Shaping a minibinder against a phage minor tail protein

The target is a minor tail protein from Caudoviricetes, the tailed phages: MDLNGRFPKLLDGDSVYTVKEYSEKMSDALVAELGSIGEPWQKLTLLNGWVDYVGGGGYKTGLWARKVSDNVQISGMIKNGQTGVALAVLPPELRPPYAAMYPAIAAAASAGVVVNDTGNISYLFGPAAPAYLNMTLFIPLV

The starting binder has 63 residues: SLNYSLKDYDKVTDEEVKEYIRNLMPNATDEEVDAMFDFMSDEQRVQTRKAVLVVEAERAAAQ

Predicted starting complex, target first:
């Protein structure tokens, strides 16, 4: 089977593109097929005693969320808040349509958080009022 | 600062842990809560029993 005869070519039919035009059209098509680039980060308002972690460099302090394709990305480092209540609430456009448990790290120990379908993010288990709670979550919105 | 006793966590029943989970996931069915509990490791269940005691202590301190 000659595959060259089976596929349209750039010069086949009614159109001739320059290399620049073809590259731009291909780039546009790939962006459309691969979904949106991640949206700007939104800083979440912290609740129930949770505050931004203030420590040493490198970490994203506070808690931030954004949409990336069909997912919410949640990232940050916070501290000192209450167990078993909402630490933040996702804006409506970032809420998954289901509830689940997710891993985190708190004060060098294993910890868990809940993100539920009302957008509440809660500290499920781990050290009380931890010196830090670090999470990096990537949650489908579908 | 919160104070809880590690000795008391083994008095927290599985039903109390499930009710705690239910409070954090109010739209979850009983079957979903049971599944979430069942997928926890033994260590995660211990940590969650401790969290129940922490919440009780935080609630008492707020009153």
């Amino acid at each position: 089977m000659d595959l060259n005869g089976r596929f349209p070519k750039l010069l086949d039919g009614d159109s001739v593109y320059t290399v620049k035009e073809y590259s731009e059209k291909m780039s546009d098509a790939l962006v459309a097929e691969l979904g949106s680039i991640g949206e700007p980060w939104q800083k979440l308002t912290l609740l129930n005693g949770w505050v931004d972690y203030v420590g040493g460099g490198g970490y994203k302090t506070g808690l931030w969320a954004r949409k990336v394709s069909d997912n919410v990305q949640i990232s940050g480092m916070i501290k000192n808040g209450q167990t078993g209540v909402a630490l933040a609430v996702l804006p409506p456009e970032l809420r998954p349509p289901y509830a689940a448990m997710y891993p985190a790290i708190a004060a060098a120990a294993s910890a868990g958080v809940v993100v539920n379908d009302t957008g509440n993010i809660s500290y499920l288990f781990g050290p009380a009022a931890p010196a830090y709670l670090n999470m990096t979550l990537f949650i489908p919105l579908v | 600062s919160l104070n809880y006793s590690l000795k008391d966590y083994d008095k927290v029943t599985d039903e109390e842990v499930k009710e705690y989970i239910r409070n954090l996931m109010p739209n979850a069915t009983d079957e979903e809560v049971d599944a979430m509990f069942d997928f926890m490791s033994d260590e995660q269940r211990v940590q969650t029993r401790k969290a129940v005691l922490v919440v009780e202590a935080e609630r008492a301190a707020a009153q």

The target site combines strands and loops. The strands present hydrophobic side chains, including Met101, Val114, Leu124 and Phe125, along with polar Asn116 and Ser122. The loops add Gln82, Thr83, Gly84, Ala99, Asp117 and Ala128. The binder's first helix lies against target Gly84 and Leu124, its second meets target Met101, and its third runs past target Phe125 to Gln82.

All structures and changes in binding here come from computation, not measurement. Each step makes substitutions in the template, meaning the best binder so far.

Is Leu2 to Arg with Tyr20 to Phe a gain, a loss or neutral for binding? A predicted loss. Binder position 2 makes no lasting contact either way. Phe20 still rests against target Gly84 and Leu124, but without tyrosine's hydroxyl it cannot hydrogen bond to the Leu124 backbone. That bond is the likely cost, though the substitutions are not tested separately.

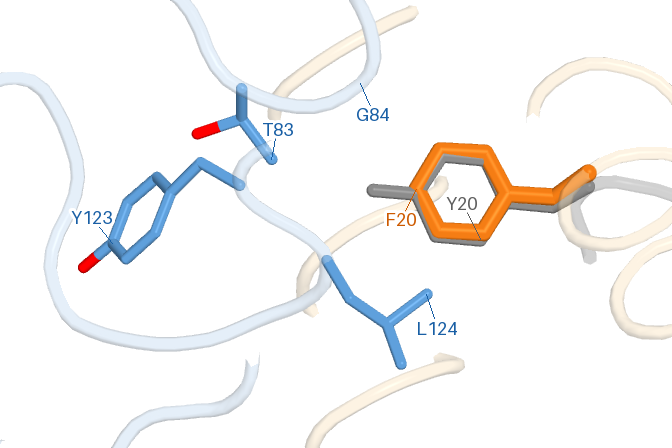
Tyr20 to Phe, with the old side chain gray, the new one orange, and target Thr83, Gly84, Tyr123 and Leu124 blue. Dashes in these pictures mark polar contacts in a single prediction; some don't hold up in repeat predictions, and the text doesn't count them.

What do Leu24 to Tyr and Thr48 to Ala do to the interaction? They are predicted to loosen it greatly. In the template, Leu24 nestles among target Gly84, Ser122 and Leu124, while Thr48 only grazes target Phe125. The variant cannot be placed reliably, so its contacts are unknown, but a rigid ring may not fit where leucine does.

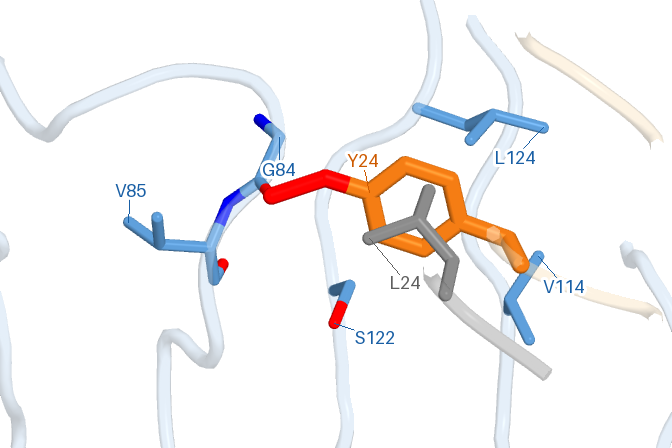
Leu24 to Tyr among target Gly84, Val114, Ser122 and Leu124.

Does binding drop with Phe39 to Gln? No, it is predicted to climb, and this variant becomes the template. Neither side chain holds a steady target contact from this spot in the second helix, and binder Met25 slips away from target Ala100 and Val114. The contacts do not explain the gain.

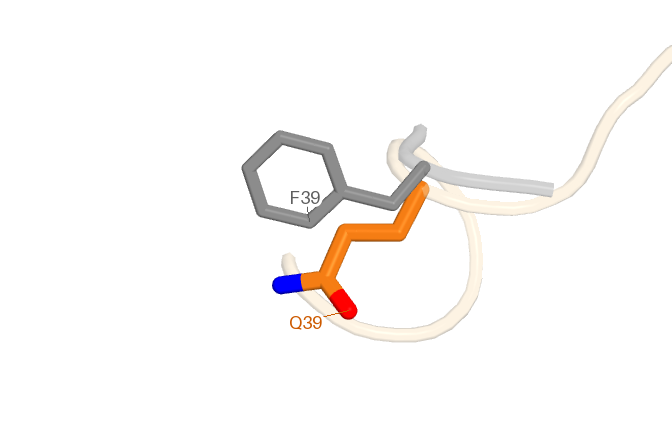
Phe39 to Gln, with no target residue near enough to draw.

Does Met25 to Tyr count as a gain, a loss or neutral? A large loss in predicted binding. Met25, in the loop after the binder's first helix, leans on target Ala99. With tyrosine there, no dependable binding arrangement emerges, perhaps because the space admits a flexible chain but not a broad ring.

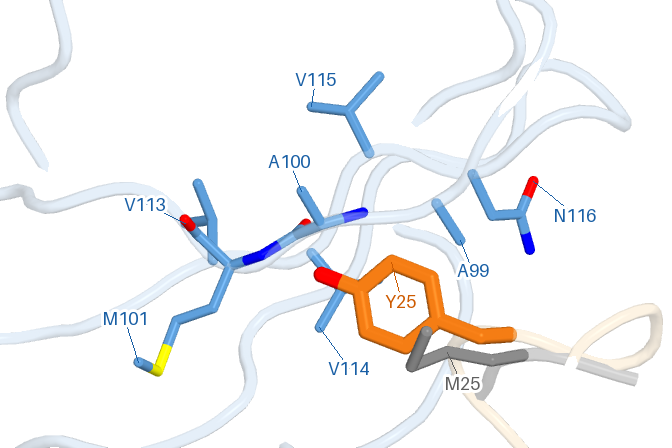
Met25 to Tyr, overlaid on the template's pose, near target Ala99, Ala100, Val114 and Asn116.

How does Tyr20 to Gln affect the interaction? It loosens the modelled interaction. Glutamine only brushes target Gly84 and Leu124, and the hydrogen bond to the Leu124 backbone disappears. Binder Leu24 and Met25 pick up contact with target Val114, and Met25 with Ala100, without making up the difference. Being polar seems insufficient at position 20: the donor probably has to be held in the right place.

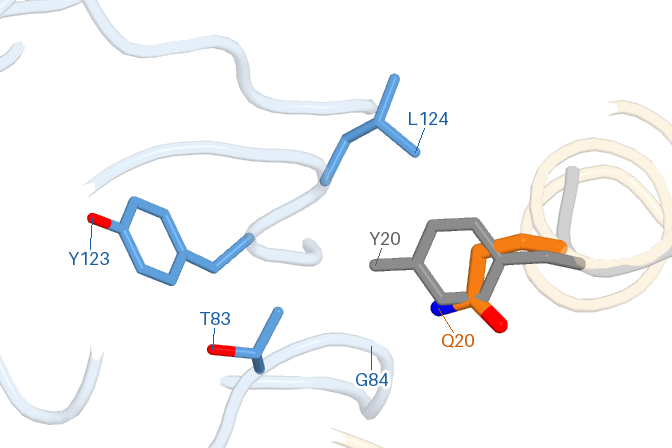
Tyr20 to Gln beside target Thr83, Gly84, Tyr123 and Leu124.

With Pro26 to Leu and Gln47 to Lys, does binding fall? Yes, predicted binding falls sharply. The template's loop residue Pro26 skims target Asn116, and Gln47 in its third helix lies against target Phe125. The variant's placement is uncertain. Losing proline's stiffness or putting a charge beside a hydrophobic ring could each be responsible.

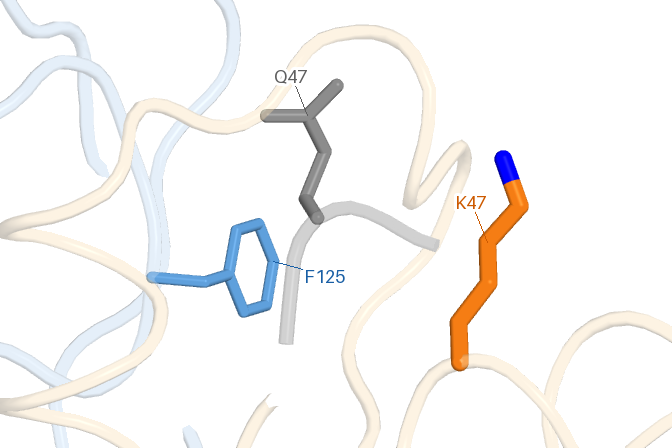
Gln47 to Lys, overlaid on the template's pose, beside target Phe125.

Gain, loss or neutral: which is Gln47 to Phe? A large predicted loss. Pairing aromatic rings can be favorable, and Phe47 does meet target Phe125, just as glutamine does. Elsewhere, binder Met25 regains target Ala100 and Val114, while binder Met36 loses Ala100. These small shifts do not account for so large a decline.

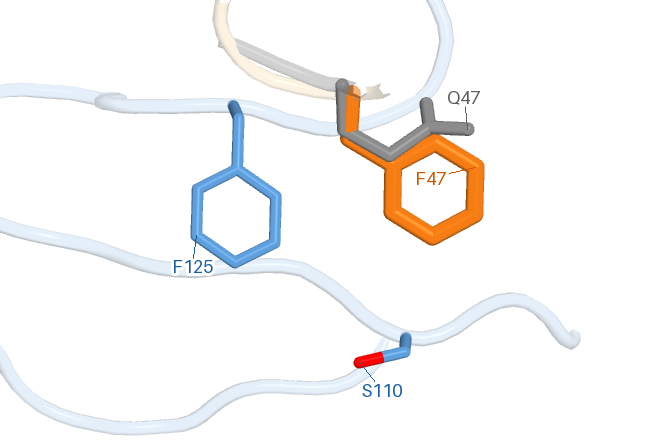
Gln47 to Phe near target Ser110 and Phe125.

What happens to the interaction with Tyr20 to Ile, Pro26 to Gln and Thr48 to Ile? It is computed to loosen severely, leaving no trustworthy complex. Isoleucine's side chain cannot replace Tyr20's hydrogen bond to target Leu124. Binder Pro26 and Thr48 have only light contact with target Asn116 and Phe125, respectively, but they may help shape the binder, so the cause stays open.

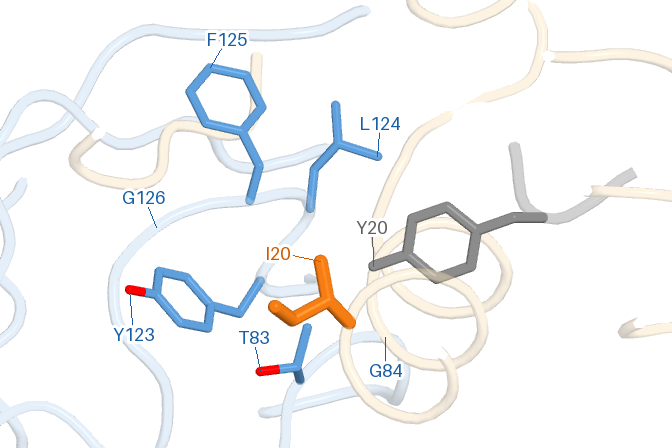
Tyr20 to Ile, overlaid on the template's pose, near target Gly84, Tyr123, Leu124 and Phe125.

Does binding weaken with Tyr20 to Ala and Ile21 to Tyr? Yes, it is predicted to weaken greatly. Alanine removes the ring and hydroxyl that engage target Leu124, while tyrosine adds bulk next door, where Ile21 makes only glancing contact with that same leucine. No clear docking emerges, suggesting that a tyrosine one position along the helix is no replacement.

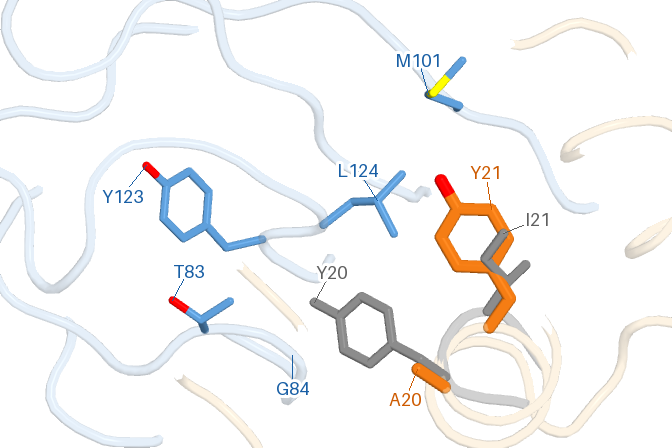
Tyr20 to Ala and Ile21 to Tyr, overlaid on the template's pose, near target Gly84, Met101 and Leu124.

Do Tyr20 to Trp, Leu24 to Met and Gln47 to Ala add up to a gain, a loss or no change? A large loss in computed binding. Trp20 keeps the hydrogen bond to target Leu124 but trades packing against it for Thr83. Met24 keeps leucine's contacts and adds target Val114, and Ala47 still meets target Phe125. Among other shifts, binder Met36 leaves target Ala100. With so much preserved, the contacts offer no clear explanation.

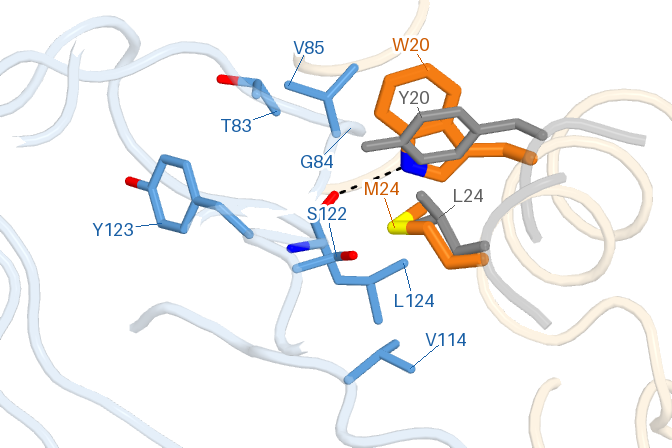
Leu24 to Met and Tyr20 to Trp among target Thr83, Gly84, Val114, Ser122 and Leu124.

How does the interaction respond to Leu24 to Tyr with Val54 to Asn? It is expected to loosen greatly. The template's Val54 makes a nonpolar contact with target Ala128, which may suit asparagine poorly. The variant has no reliable placement, as in the earlier step with Tyr24. That casts suspicion on the tyrosine, although neither step isolates it.

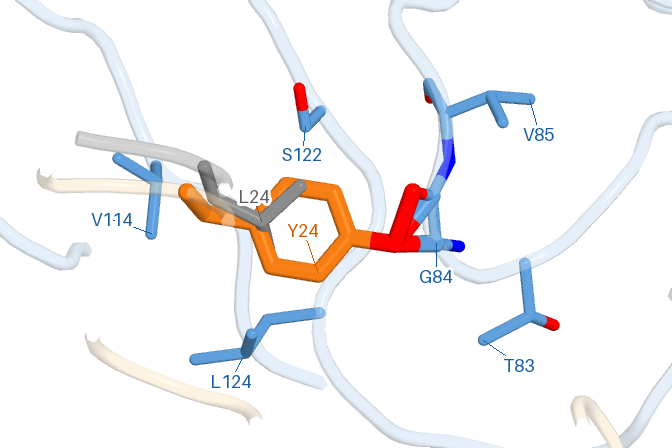
Leu24 to Tyr beside target Thr83, Gly84, Val114, Ser122 and Leu124.

Do Leu24 to Pro, Met40 to Arg and Val54 to Ile lower binding? Yes, steeply in the prediction, and the new contacts cannot be read with confidence. Proline could distort the first helix where Leu24's backbone hydrogen bonds to target Asn116. Arginine brings a charge to where Met40 meets hydrophobic target Met101. Either seems more disruptive than a slightly larger side chain beside target Ala128.

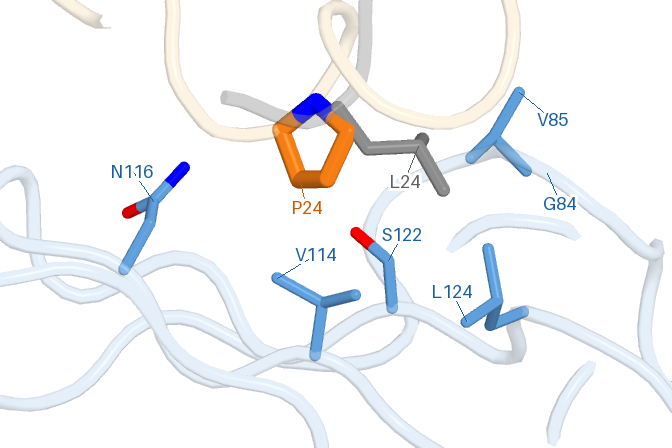
Leu24 to Pro, overlaid on the template's pose, near target Gly84, Asn116, Ser122 and Leu124.

Is Tyr20 to Val a gain, a loss or neutral? A large predicted loss, with no convincing bound arrangement. Valine is short, cannot offer a side-chain hydrogen bond to target Leu124, and branches close to the backbone, which helices tend to disfavor. Together these may explain why it fares worse than phenylalanine or glutamine. The template still carries only Phe39 to Gln.

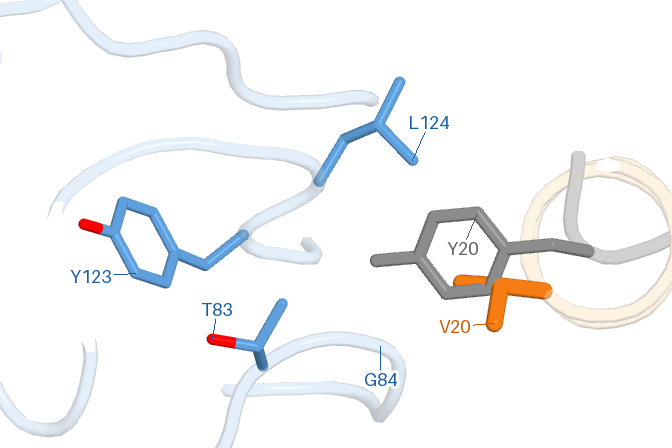
Tyr20 to Val beside target Thr83, Gly84, Tyr123 and Leu124.

What do Met40 to Leu and Glu58 to Arg do to the interaction? They are predicted to tighten it, and both enter the template. Leu40 preserves the binder loop's hydrophobic contact with target Met101. In the third helix, Glu58 of the outgoing template simply rests against target Gln82, whereas Arg58 also hydrogen bonds to it and to the Thr83 backbone. Binder Met36 gains target Val114, while binder Val55 loses Thr83. Arginine's reach and hydrogen bond donors plausibly suit this polar loop, but Leu40 may share the credit.

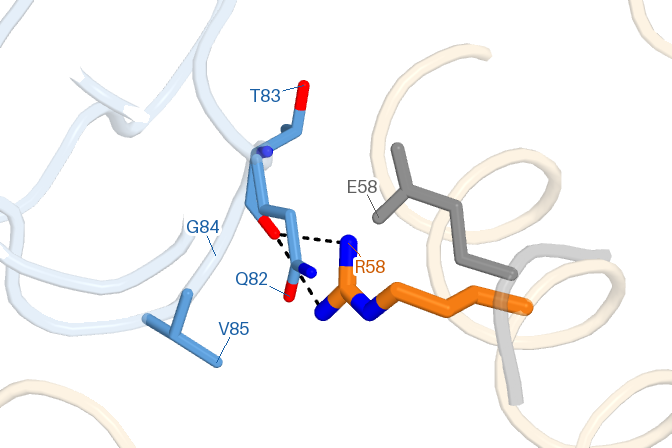
Glu58 to Arg beside target Gln82, Thr83, Gly84 and Val85.

Does binding drop with Leu24 to Met, Gln39 to Tyr and Arg58 to Leu? Yes, modelled binding drops sharply, and the binder's position becomes uncertain. Leucine cannot make arginine's hydrogen bonds to target Gln82 and Thr83. Tyrosine restores a ring at binder position 39, near target Met101, where removing one helps. Either could mask whatever Met24 does beside target Leu124.

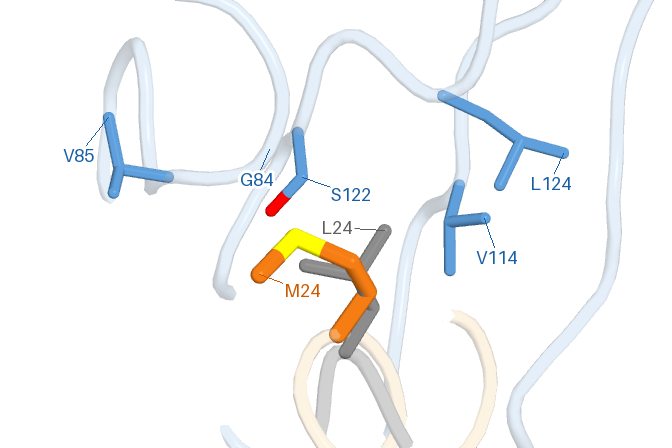
Leu24 to Met, overlaid on the template's pose, among target Gly84, Val114, Ser122 and Leu124.

Are Tyr20 to His, Leu24 to Met and Met25 to Ala together a gain, a loss or neutral? A predicted gain, and all three are kept. In the outgoing template, Tyr20 hydrogen bonds to the backbones of target Tyr123 and Leu124. The smaller His20 retains the Leu124 bond but gives up the other, along with tyrosine's packing. Met24 keeps leucine's contacts and extends to target Val114, while Ala25 only skims target Ala99 and Asn116. Binder Gln39, Ala51 and Val55 also settle against target Met101, Phe125 and Thr83, respectively. Smaller neighbors may give Met24 room, but it also appears in two much poorer variants, so the gain belongs to the combination.

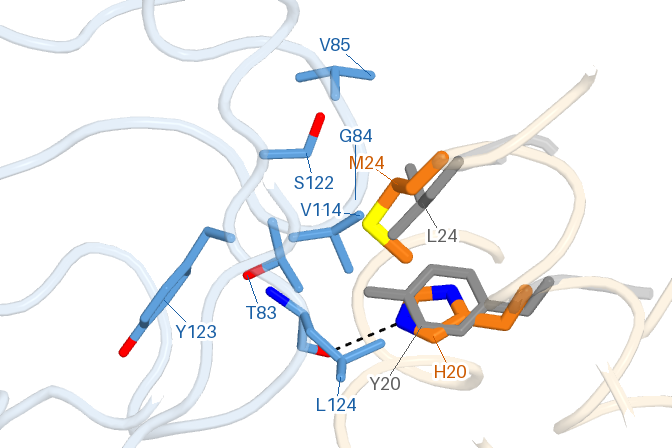
Leu24 to Met and Tyr20 to His among target Gly84, Val114, Ser122, Tyr123 and Leu124.

The best design overall carries His20, Met24, Ala25, Gln39, Leu40 and Arg58. It is predicted to bind far better than the start, with a confidently modelled interface.

Its sequence is: SLNYSLKDYDKVTDEEVKEHIRNMAPNATDEEVDAMFDQLSDEQRVQTRKAVLVVEARRAAAQ

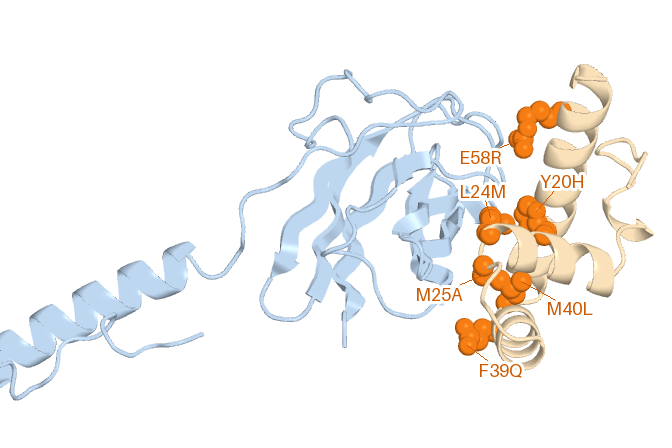
The final complex, with the target pale blue, the binder pale orange, and side chains that differ from the start as orange spheres.

The predictions favor a binder whose first helix offers a ring-borne hydrogen bond donor at position 20, histidine or tyrosine, to the backbone of target Leu124. That bond is no guarantee, as the tryptophan combination shows. Position 24 suits a flexible hydrophobic chain, methionine or leucine, against target Gly84, Ser122 and Leu124, with its backbone bonded to Asn116. Binder position 25 can be small, and Asn27 supplies a hydrogen bond to target Asp117.

Farther along, the favored binder covers target Met101 with hydrophobic Met36 and Leu40, flanked by polar Gln39. It surrounds target Phe125 with Gln44, Gln47 and Ala51, sets Val54 and Val55 against target Ala128 and Thr83, and reaches the target's Gln82 loop with a long donor, Arg58.

Single substitutions argue against valine or glutamine at binder position 20, tyrosine at 25 and phenylalanine at 39 or 47. The predictions also discourage tyrosine or proline at 24 and replacing Pro26, though that evidence comes only from combined substitutions.